Reshaping a nanobody against the sheet face of bS6

The binder covers one face of a β-sheet on its target, the small ribosomal subunit protein bS6 from an Elusimicrobiaceae bacterium, and reaches the loop that follows the sheet's last strand. This surface is mostly greasy, with methionine, valine, isoleucine and tyrosine side chains, but charged residues are scattered through it. A binder therefore needs hydrophobic side chains that fit closely and a few polar groups in the right places.

The binder is a nanobody, and both chains are numbered sequentially from their first residue. Its three variable loops are CDR1, CDR2 and CDR3.

Target sequence: MRTYESVLIVKPQLSDGEVGEFVTKAKELITKNGGEVISEEKLGRRKFTHEVNHVRDGFYLYLKFKAEPKFVKVFEDALKLNEKVLRSMTMVAVEVKVKPAPVVAK
Starting binder sequence: QVQLQESGGGLVQAGGSLRLSCAASGYTSNLARMGWYRQAPGKEREFVAAILIFGITLYADSVKGRFTISRDNAKNTVYLQMNSLKPEDTAVYYCAASRSRSGDAAYWGQGTQVTVSS

Predicted starting complex, target first:
Amino acid sequence: MRTYESVLIVKPQLSDGEVGEFVTKAKELITKNGGEVISEEKLGRRKFTHEVNHVRDGFYLYLKFKAEPKFVKVFEDALKLNEKVLRSMTMVAVEVKVKPAPVVAK
Amino acid sequence: QVQLQESGGGLVQAGGSLRLSCAASGYTSNLARMGWYRQAPGKEREFVAAILIFGITLYADSVKGRFTISRDNAKNTVYLQMNSLKPEDTAVYYCAASRSRSGDAAYWGQGTQVTVSS
């Protein structure tokens, strides 16, 4: 298992509820394939348009998750088929030693 | 193959500033994530900051508000501006980079020492 980060840009016309449903389904795809979602952030609409010349209008999402390396293609292929997704990019989050669950004592 | 070379480390008094640079060379296409990690003596290497595709930046809680990561794509160089330095920031700082849409491991630099004296 490795840790990955995905940046997703979805249609700006989606409501907050529709974004929530999309995120839920994306997390389910990860977990159904033996992965573990670590965190999710909704970065908002057009947040980065003023800082990067190649940025598109859309709702920007960030997911951090653990998965087997071969899931990366499965995830990206599924996102390419989803009409709500304008862009996706999944990258290895550079691994340092996996921090054990912080459960020492108490 | 990618080579990462860190520079800009050194000795600085607490409250001071340093700017680290990491230049990437070789096959630098698709380096979608570049970032900084640090390792203090006797401790595990820990995440400091990263800059992703689309200009997204990530920071460890311990450095938020003090450190700023930036990237010059024309020079294939990532920078870490470190302000308000504390003795706890003393470590070897490593640059790391990952290619997009790959399950493969990241690339690492050899590190640059940062020492913050009280």
């Amino acid at each position: 298992m490795r840790t990955y980060e995905s940046v997703l840009i979805v249609k700006p016309q989606l409501s907050d509820g529709e974004v929530g449903e999309f995120v839920t389904k994306a997390k389910e795809l990860i977990t159904k394939n033996g992965g573990e979602v670590i965190s999710e952030e909704k970065l908002g609409r057009r947040k980065f348009t003023h800082e990067v010349n190649h940025v598109r209008d859309g709702f920007y999402l960030y997911l951090k998750f653990k998965a087997e390396p071969k899931f990366v293609k499965v995830f990206e292929d599924a996102l390419k088929l989803n009409e709500k997704v304008l862009r996706s990019m999944t990258m290895v989050a550079v691994e340092v030693k996996v921090k054990p669950a912080p459960v020492v004592a108490k | 193959q990618v080579q990462l070379q860190e520079s800009g480390g050194g000795l600085v008094q607490a409250g001071g500033s340093l700017r680290l640079s990491c230049a990437a060379s070789g096959y630098t296409s698709n380096l979608a994530r570049m970032g900084w990690y640090r390792q203090a003596p006797g401790k595990e290497r820990e995440f400091v900051a990263a800059i992703l595709i689309f200009g997204i930046t990530l920071y460890a809680d311990s450095v938020k508000g003090r450190f700023t990561i930036s990237r010059d794509n024309a020079k294939n160089t990532v920078y870490l501006q470190m302000n308000s330095l504390k003795p706890e920031d003393t470590a070897v700082y490593y640059c790391a980079a990952s290619r997009s849409r790959s399950g493969d491991a990241a690339y690492w630099g050899q590190g640059t020492q940062v020492t913050v004296s009280s």

In the starting model, binder CDR2 laid L52, I53, F54, I56 and L58 across target residues V7, I9, L43, Y60, Y62, R87 and M89. Binder R33 in CDR1 paired its positive charge with target E5. CDR3 added hydrogen bonds to the target backbone at S88 and V92, while framework residues Y37, R45 and W108 sat by target V94 and V96. The binding changes described here are a computer model's judgement of predicted interfaces; the structures are predicted too, and nothing was measured.

The first candidate carried S102G and A106D, both in CDR3. Together they were predicted to weaken binding, so the baseline stayed as it was. S102 had made only slight contact with target V92, and A106 had rested on target V94. Neither new residue could be placed reliably. A likely problem is the charge of D106 beside greasy V94, though the pair was not separated.

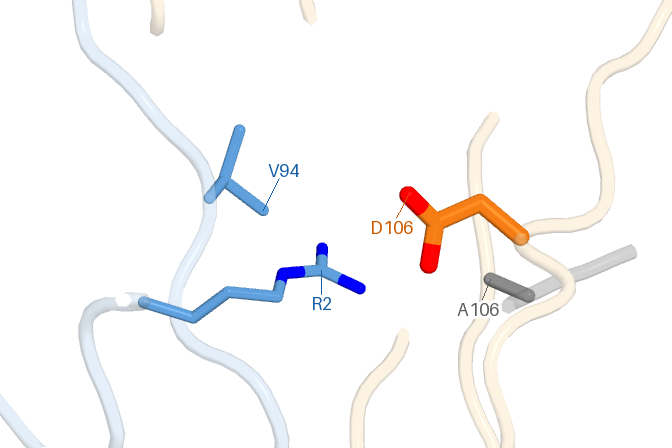
Close-up of A106D near target R2 and V94, with the old side chain in gray, the new one in orange and the target's residues in blue. Each close-up shows one of several predicted models, with close polar atoms joined by dashes; only those that persist from model to model count as bonds in the text.

The next candidate combined F54L in CDR2 with G103F in CDR3. Binding was predicted to weaken, and the baseline was kept. F54 had covered target I9, Y60 and R87, while the backbone of G103 had hydrogen-bonded to target R2. The model gave no dependable position for either replacement. Leucine is smaller than phenylalanine and has no aromatic ring, which may have left that patch less well covered, but G103F could equally have done the harm.

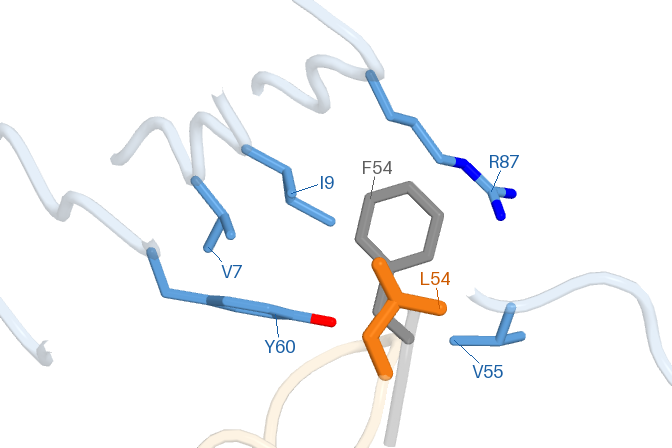
Close-up of F54L with target V7, I9, V55, Y60 and R87.

L58Y in CDR2 was then paired with S98T in CDR3. This candidate, too, was predicted to weaken binding and was not carried forward. L58 had lain against target Y62, and the side chain of S98 had hydrogen-bonded to the backbone of target V92. Both new placements were uncertain. Each substitution added bulk where a smaller residue already had a contact, which may have been unwelcome at one site or both.

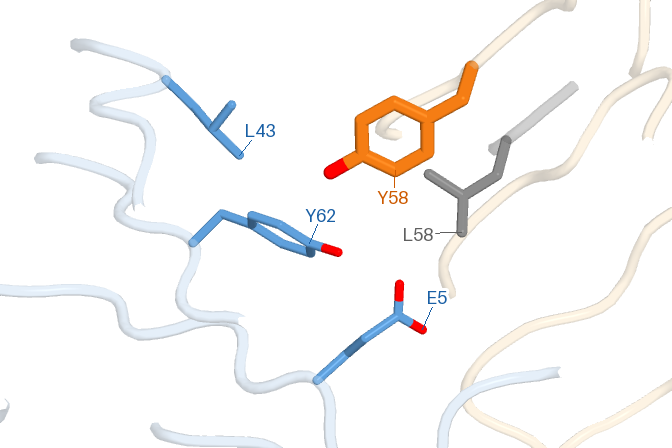
Close-up of L58Y with target E5, L43 and Y62.

S100N and S102F changed two CDR3 positions on either side of R101. The pair was predicted to strengthen binding and became the new baseline. N100 had light contacts with target M89, T90, M91 and V92, whereas F102 had no lasting contact of its own. The clearest change was in their neighbor: binder R101 now reached target V72, K73 and E76 on a helix beside the sheet. Arginine's positive charge suits acidic E76, a plausible source of the gain, but the two substitutions cannot be credited separately.

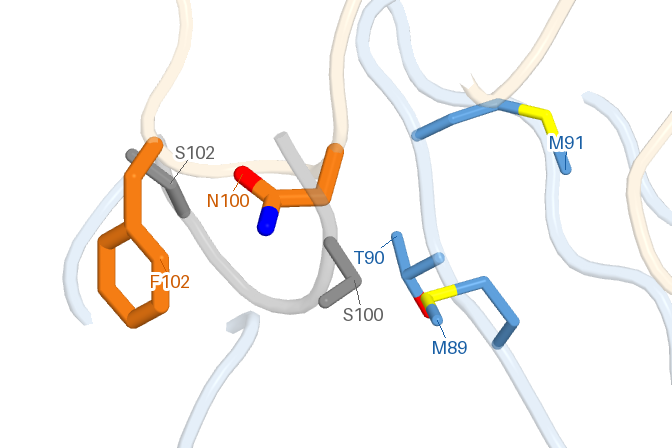
Close-up of S100N and S102F with target M89, T90 and M91.

A32G in CDR1 came together with I56V in CDR2. Binding was predicted to strengthen again, and both substitutions were carried forward. V56 kept the contacts of I56 with target V7 and L43 but lost the one with Y60. G32 touched target M91 only lightly, where A32 had rested on it. In CDR3, N100 and R101 gained contact with target M89 and F102 reached V72, while R101 gave up its packing against K73, E76 and T90. The added hydrophobic contact from CDR3 may have outweighed what was lost; which substitution helped is unresolved.

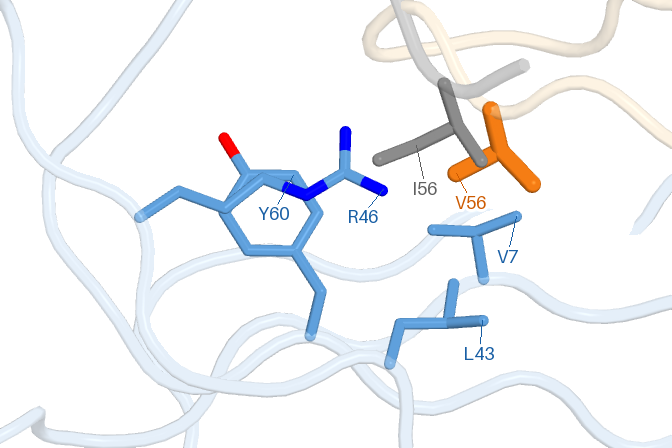
Close-up of I56V with target V7, L43, R46 and Y60.

R101D, a single substitution in CDR3, was predicted to weaken binding severely, and the baseline stood. R101 had formed a salt bridge with target E76, covered V72 and M89, and shared a backbone hydrogen bond with T90. D101 held none of these contacts. Placing a negative charge near acidic E76 probably turned attraction into repulsion. Contacts from binder F54, A96 and R99 to the target were lost as well.

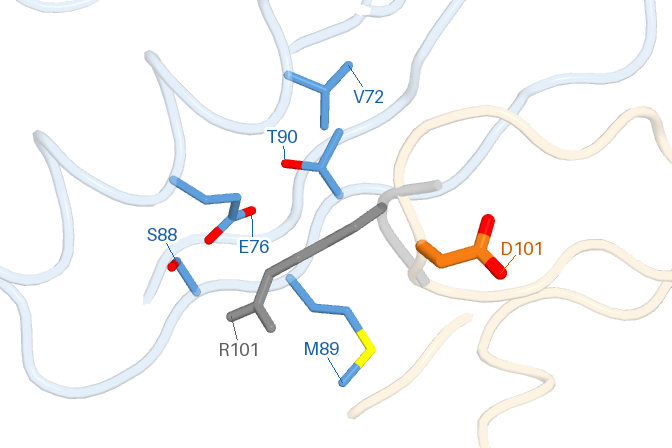
Close-up of R101D with target V72, E76, S88, M89 and T90.

Two CDR2 leucines were changed next, by L52Y and L58I. The candidate was predicted to bind far more weakly and was dropped. Y52 still met target V7 and M91 and added M89, but lost Y62. I58 kept Y62 and added L43. The whole binder shifted, however, and contacts from R33 to target V94 and from I53 to V7 and M91 disappeared. Tyrosine's extra size may have forced the shift, although the two substitutions were not tested apart.

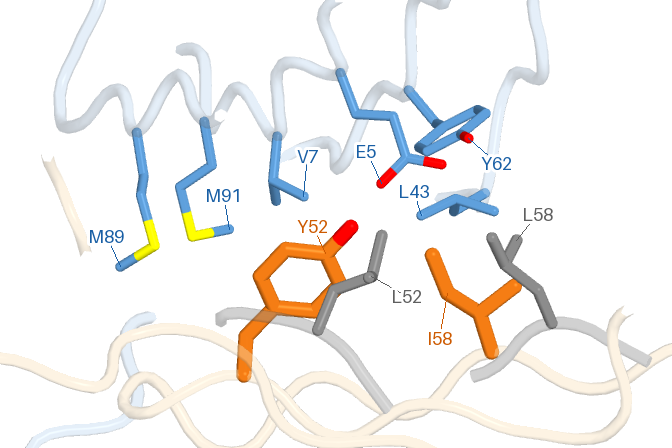
Close-up of L52Y and L58I with target E5, V7, L43, Y62, M89 and M91.

V56P, again in CDR2, was predicted to weaken binding by a wide margin, leaving the baseline unchanged. V56 had rested on target V7 and L43; P56 had no reliable placement. Proline is also hydrophobic, so greasiness alone did not preserve the site. Its rigid ring probably disturbed the loop.

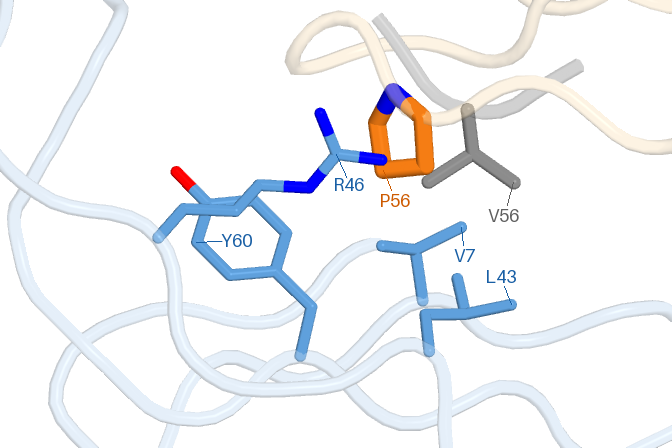
Close-up of V56P with target V7, L43, R46 and Y60.

At the neighboring CDR2 position, G55P was likewise predicted to cause a large loss of binding and was not kept. G55 had made only slight contact with target R46. P55 gained contact with target F48 and V55, yet binder I53 lost M91, and R101 lost both its salt bridge with E76 and its contact with M89. New local contacts did not make up for these losses, perhaps because proline stiffened a loop that had relied on glycine.

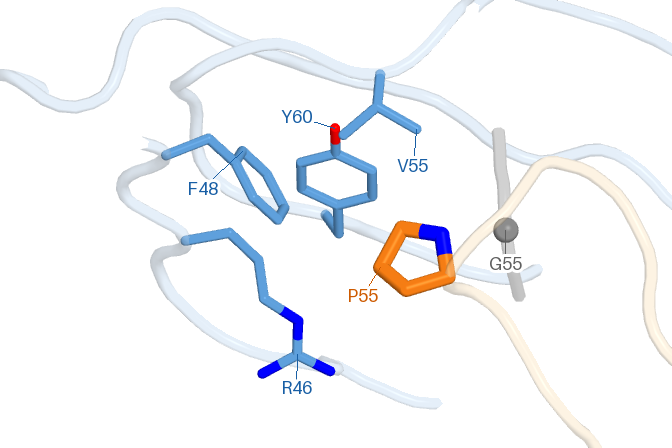
Close-up of G55P with target R46, F48, V55 and Y60.

A105T in CDR3 was predicted to strengthen binding, and it joined the baseline. Neither A105 nor T105 had a steady contact with the target. Next to it, the backbone of binder D104 gained a hydrogen bond to target R2, while F102 lost V72. The benefit may therefore have been indirect, through the loop's shape, but the contacts do not settle the matter.

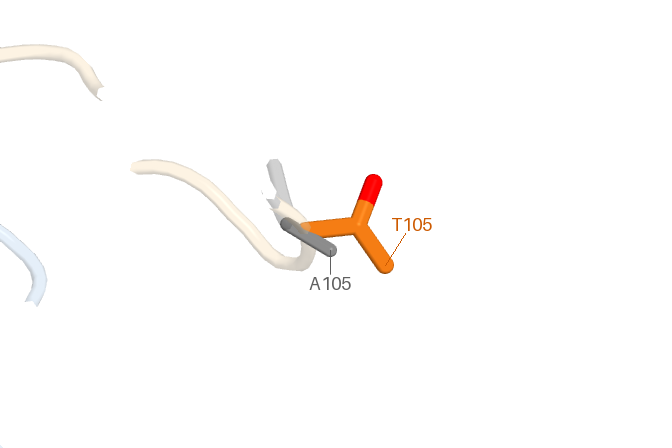
Close-up of A105T, with no target residue close enough to be drawn.

G32L in CDR1 was combined with S98D in CDR3. Predicted binding fell sharply, and the baseline remained in place. L32 gained firmer contact with target M91, but D98 lost the side-chain hydrogen bond to the V92 backbone that S98 had made, along with its packing there. The binder also moved: R33 lost E5 and L52 lost V7, while R33, Y37 and R45 found other contacts. Losing the small, neutral serine is a likely contributor, though the larger residue at 32 may also have played a part.

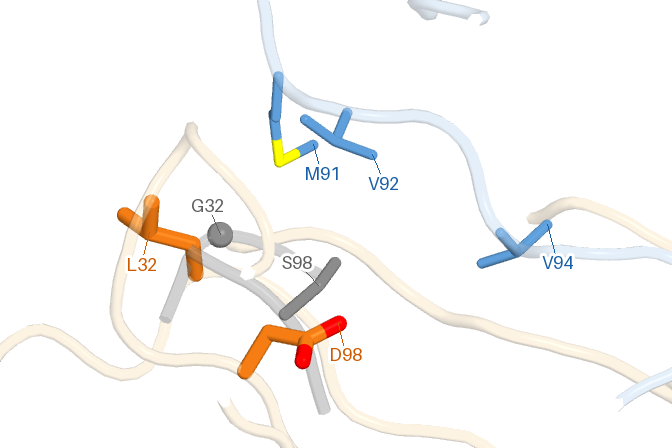
Close-up of S98D and G32L with target M91, V92 and V94.

I53P and G55D were made together in CDR2. They were predicted to weaken binding, and neither was retained. P53 kept target M89 and M91 but lost V7, which I53 had also covered. D55 made only light contact with target R46 and V55, and R99 lost its backbone hydrogen bond with V92. An opposite charge near R46 was evidently not enough to rescue the pair in the model; proline's stiffness may have been part of the cost.

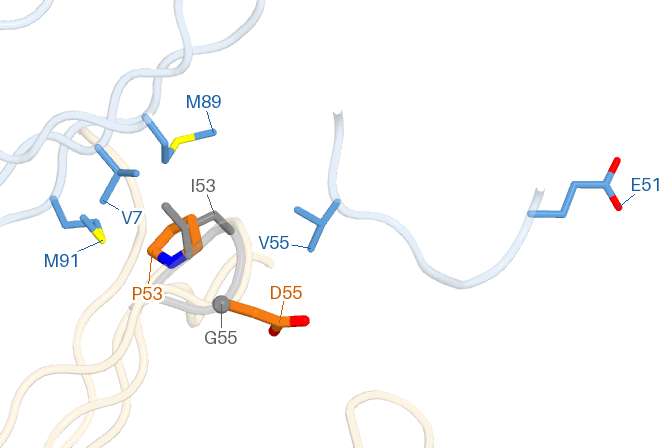
Close-up of I53P and G55D with target V7, E51, V55, M89 and M91.

Another candidate paired G32M in CDR1 with R99K in CDR3. It was predicted to bind much more weakly, so the baseline was unchanged. M32 lay against target M91 more fully than G32 had. K99 kept the positive charge of R99 but lost the backbone hydrogen bond with target V92, and R101 lost M89. More greasy contact at 32 did not offset the disturbance in CDR3, whose cause cannot be assigned to one substitution.

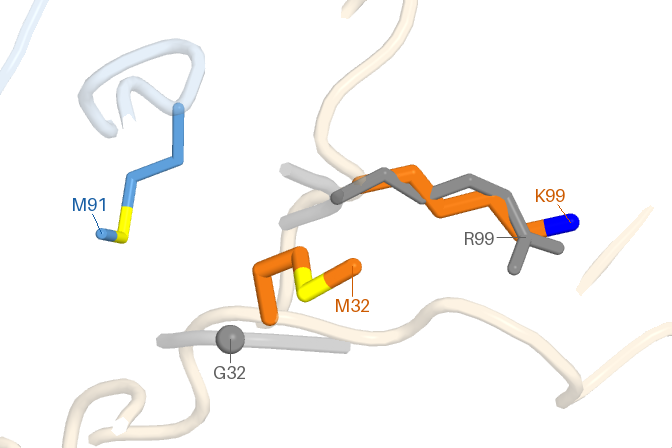
Close-up of G32M and R99K with target M91.

R101G removed the long side chain at this CDR3 position. The prediction was a large drop in binding, and R101 was retained. G101 kept the backbone hydrogen bond with target T90 but lost the side-chain contacts with V72 and M89. F102 regained V72, yet R33 lost M91, and the backbone bonds from R99 to V92 and from D104 to R2 were lost. The backbone link alone seems insufficient here, even though R101 sat near the like charge of target K80.

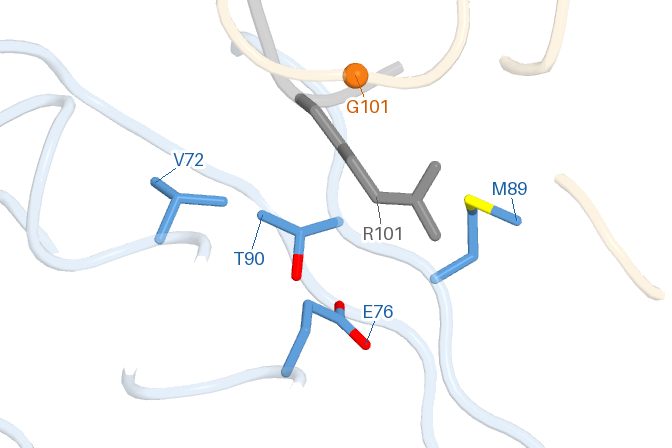
Close-up of R101G with target V72, E76, M89 and T90.

G32M appeared again, this time with S98Y in CDR3. Binding was predicted to weaken greatly, and the candidate was set aside. S98 had filled a small site at target V92, using its side chain to hydrogen-bond to the backbone. Neither M32 nor Y98 could be positioned with confidence. Tyrosine is much larger than serine and may not have fitted, but the effect of M32 was not isolated.

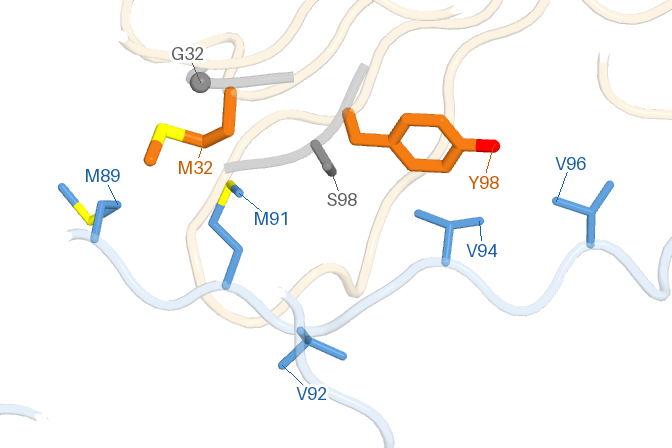
Close-up of S98Y and G32M with target M89, M91, V92, V94 and V96.

N100H, a single CDR3 substitution, was predicted to weaken binding strongly, and N100 stayed in the baseline. H100 still rested on target M89, just as N100 had, but neighboring R101 lost its own contact with M89. That one loss hardly explains so large a drop. Histidine's bulkier ring may have disturbed the loop.

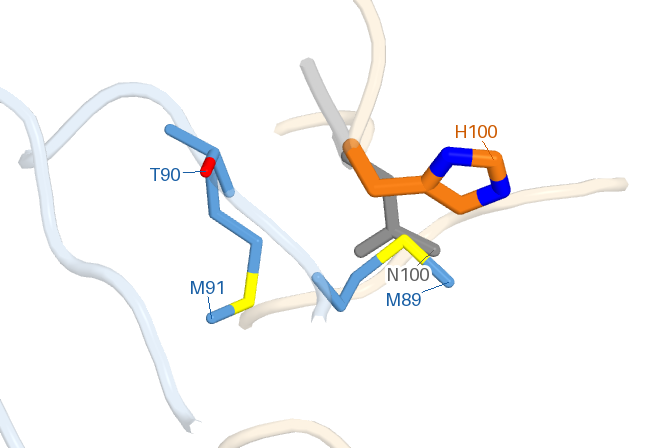
Close-up of N100H with target M89, T90 and M91.

F54Q tested the CDR2 phenylalanine alone. It was predicted to weaken binding heavily, and the baseline was kept. F54 now covered target V7, I9, R87, S88 and M89, a largely greasy patch. Q54 could not be placed reliably. Its polar side chain, with no aromatic ring, was probably a poor substitute.

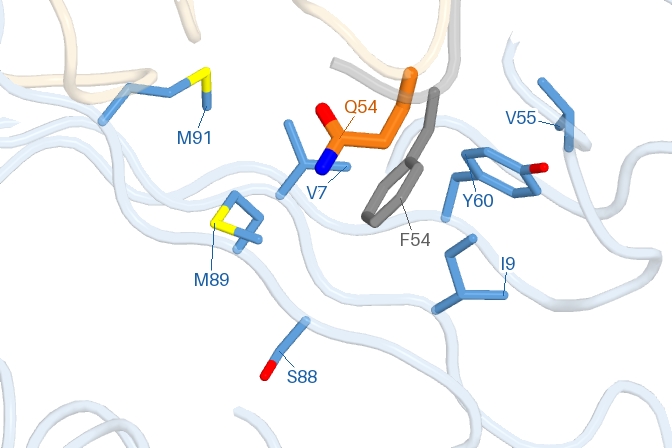
Close-up of F54Q, laid onto the earlier design's pose, with target V7, I9, V55, Y60, S88, M89 and M91.

F54L was then combined with L58M, also in CDR2. A large loss of binding was predicted, and neither substitution was adopted. F54 had spanned the same patch as before, and L58 had rested on target Y62; both replacements lacked a dependable position. Leucine and methionine are hydrophobic, so greasiness alone was not enough. The lost aromatic ring at 54 is a reasonable suspect, but L58M shares the doubt.

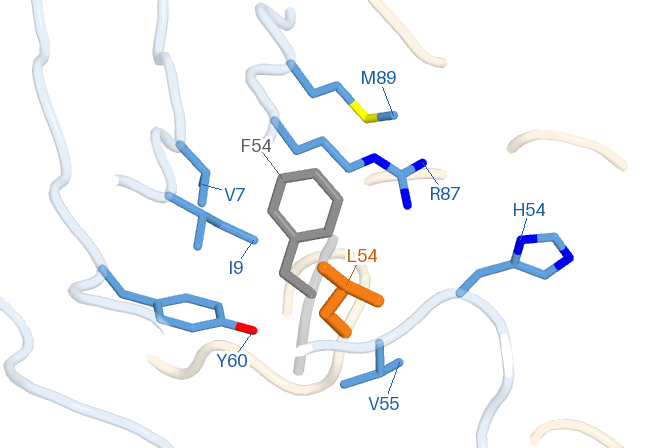
Close-up of F54L with target V7, I9, H54, V55, Y60, R87 and M89.

I53V, a single CDR2 substitution, was predicted to strengthen binding and became the baseline. V53 touched the same target residues as I53: V7, M89 and M91. The listed contacts therefore do not explain the gain. Valine is slightly smaller and may simply have fitted better.

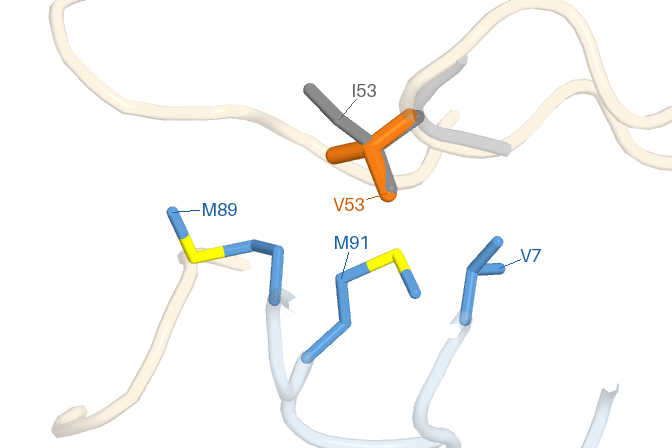
Close-up of I53V with target V7, M89 and M91.

This last baseline was the overall best, predicted to bind far more strongly than the starting design. It carried A32G, I53V, I56V, S100N, S102F and A105T. In its model, R101 formed a salt bridge with target E76, F102 rested on V72, and D104 paired its charge with target R2.

Final binder sequence: QVQLQESGGGLVQAGGSLRLSCAASGYTSNLGRMGWYRQAPGKEREFVAAILVFGVTLYADSVKGRFTISRDNAKNTVYLQMNSLKPEDTAVYYCAASRNRFGDTAYWGQGTQVTVSS

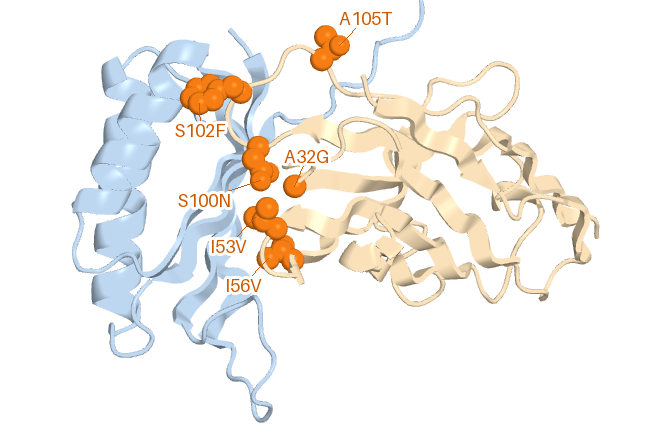
The whole final complex, with the target in pale blue, the binder in pale orange and the side chains that differ from the start shown as orange spheres.

For this target, the predictions favor a closely fitted, hydrophobic CDR2. Binder position 54 favored phenylalanine over target V7, I9 and M89: glutamine alone was strongly unfavorable, and leucine did poorly in both pairs that contained it. Valine was favored at 53, and it was also accepted at 56 as part of a pair. Proline at 56 was very unfavorable, as it was at 55, where glycine was best kept. Leucine looked preferable at 58, beside target Y62, and at 52, but every alternative there was tested with a second substitution.

In CDR3, the predictions gave R101 a central role. Its long, positive side chain suited target E76 and also covered M89, and neither aspartate nor glycine could replace it. Asparagine was favored over histidine at 100, and it entered in a helpful pair with F102. Threonine at 105 was favorable without touching the target. A small serine at 98, able to hydrogen-bond to the V92 backbone, appeared the safer choice, since threonine, aspartate and tyrosine all appeared in weaker candidates. The evidence for keeping R99, G103 and A106 is similar but thinner, with one paired test each.

In CDR1, R33 was never varied, but its positive charge matched target E5 in the final model. Glycine at 32 belonged to a favorable pair, while leucine and methionine gained contact with M91 in some models yet appeared only in much weaker candidates. The main things to avoid were proline in the CDR2 loop, a reversed charge facing E76, and added bulk judged only by the contacts it gains.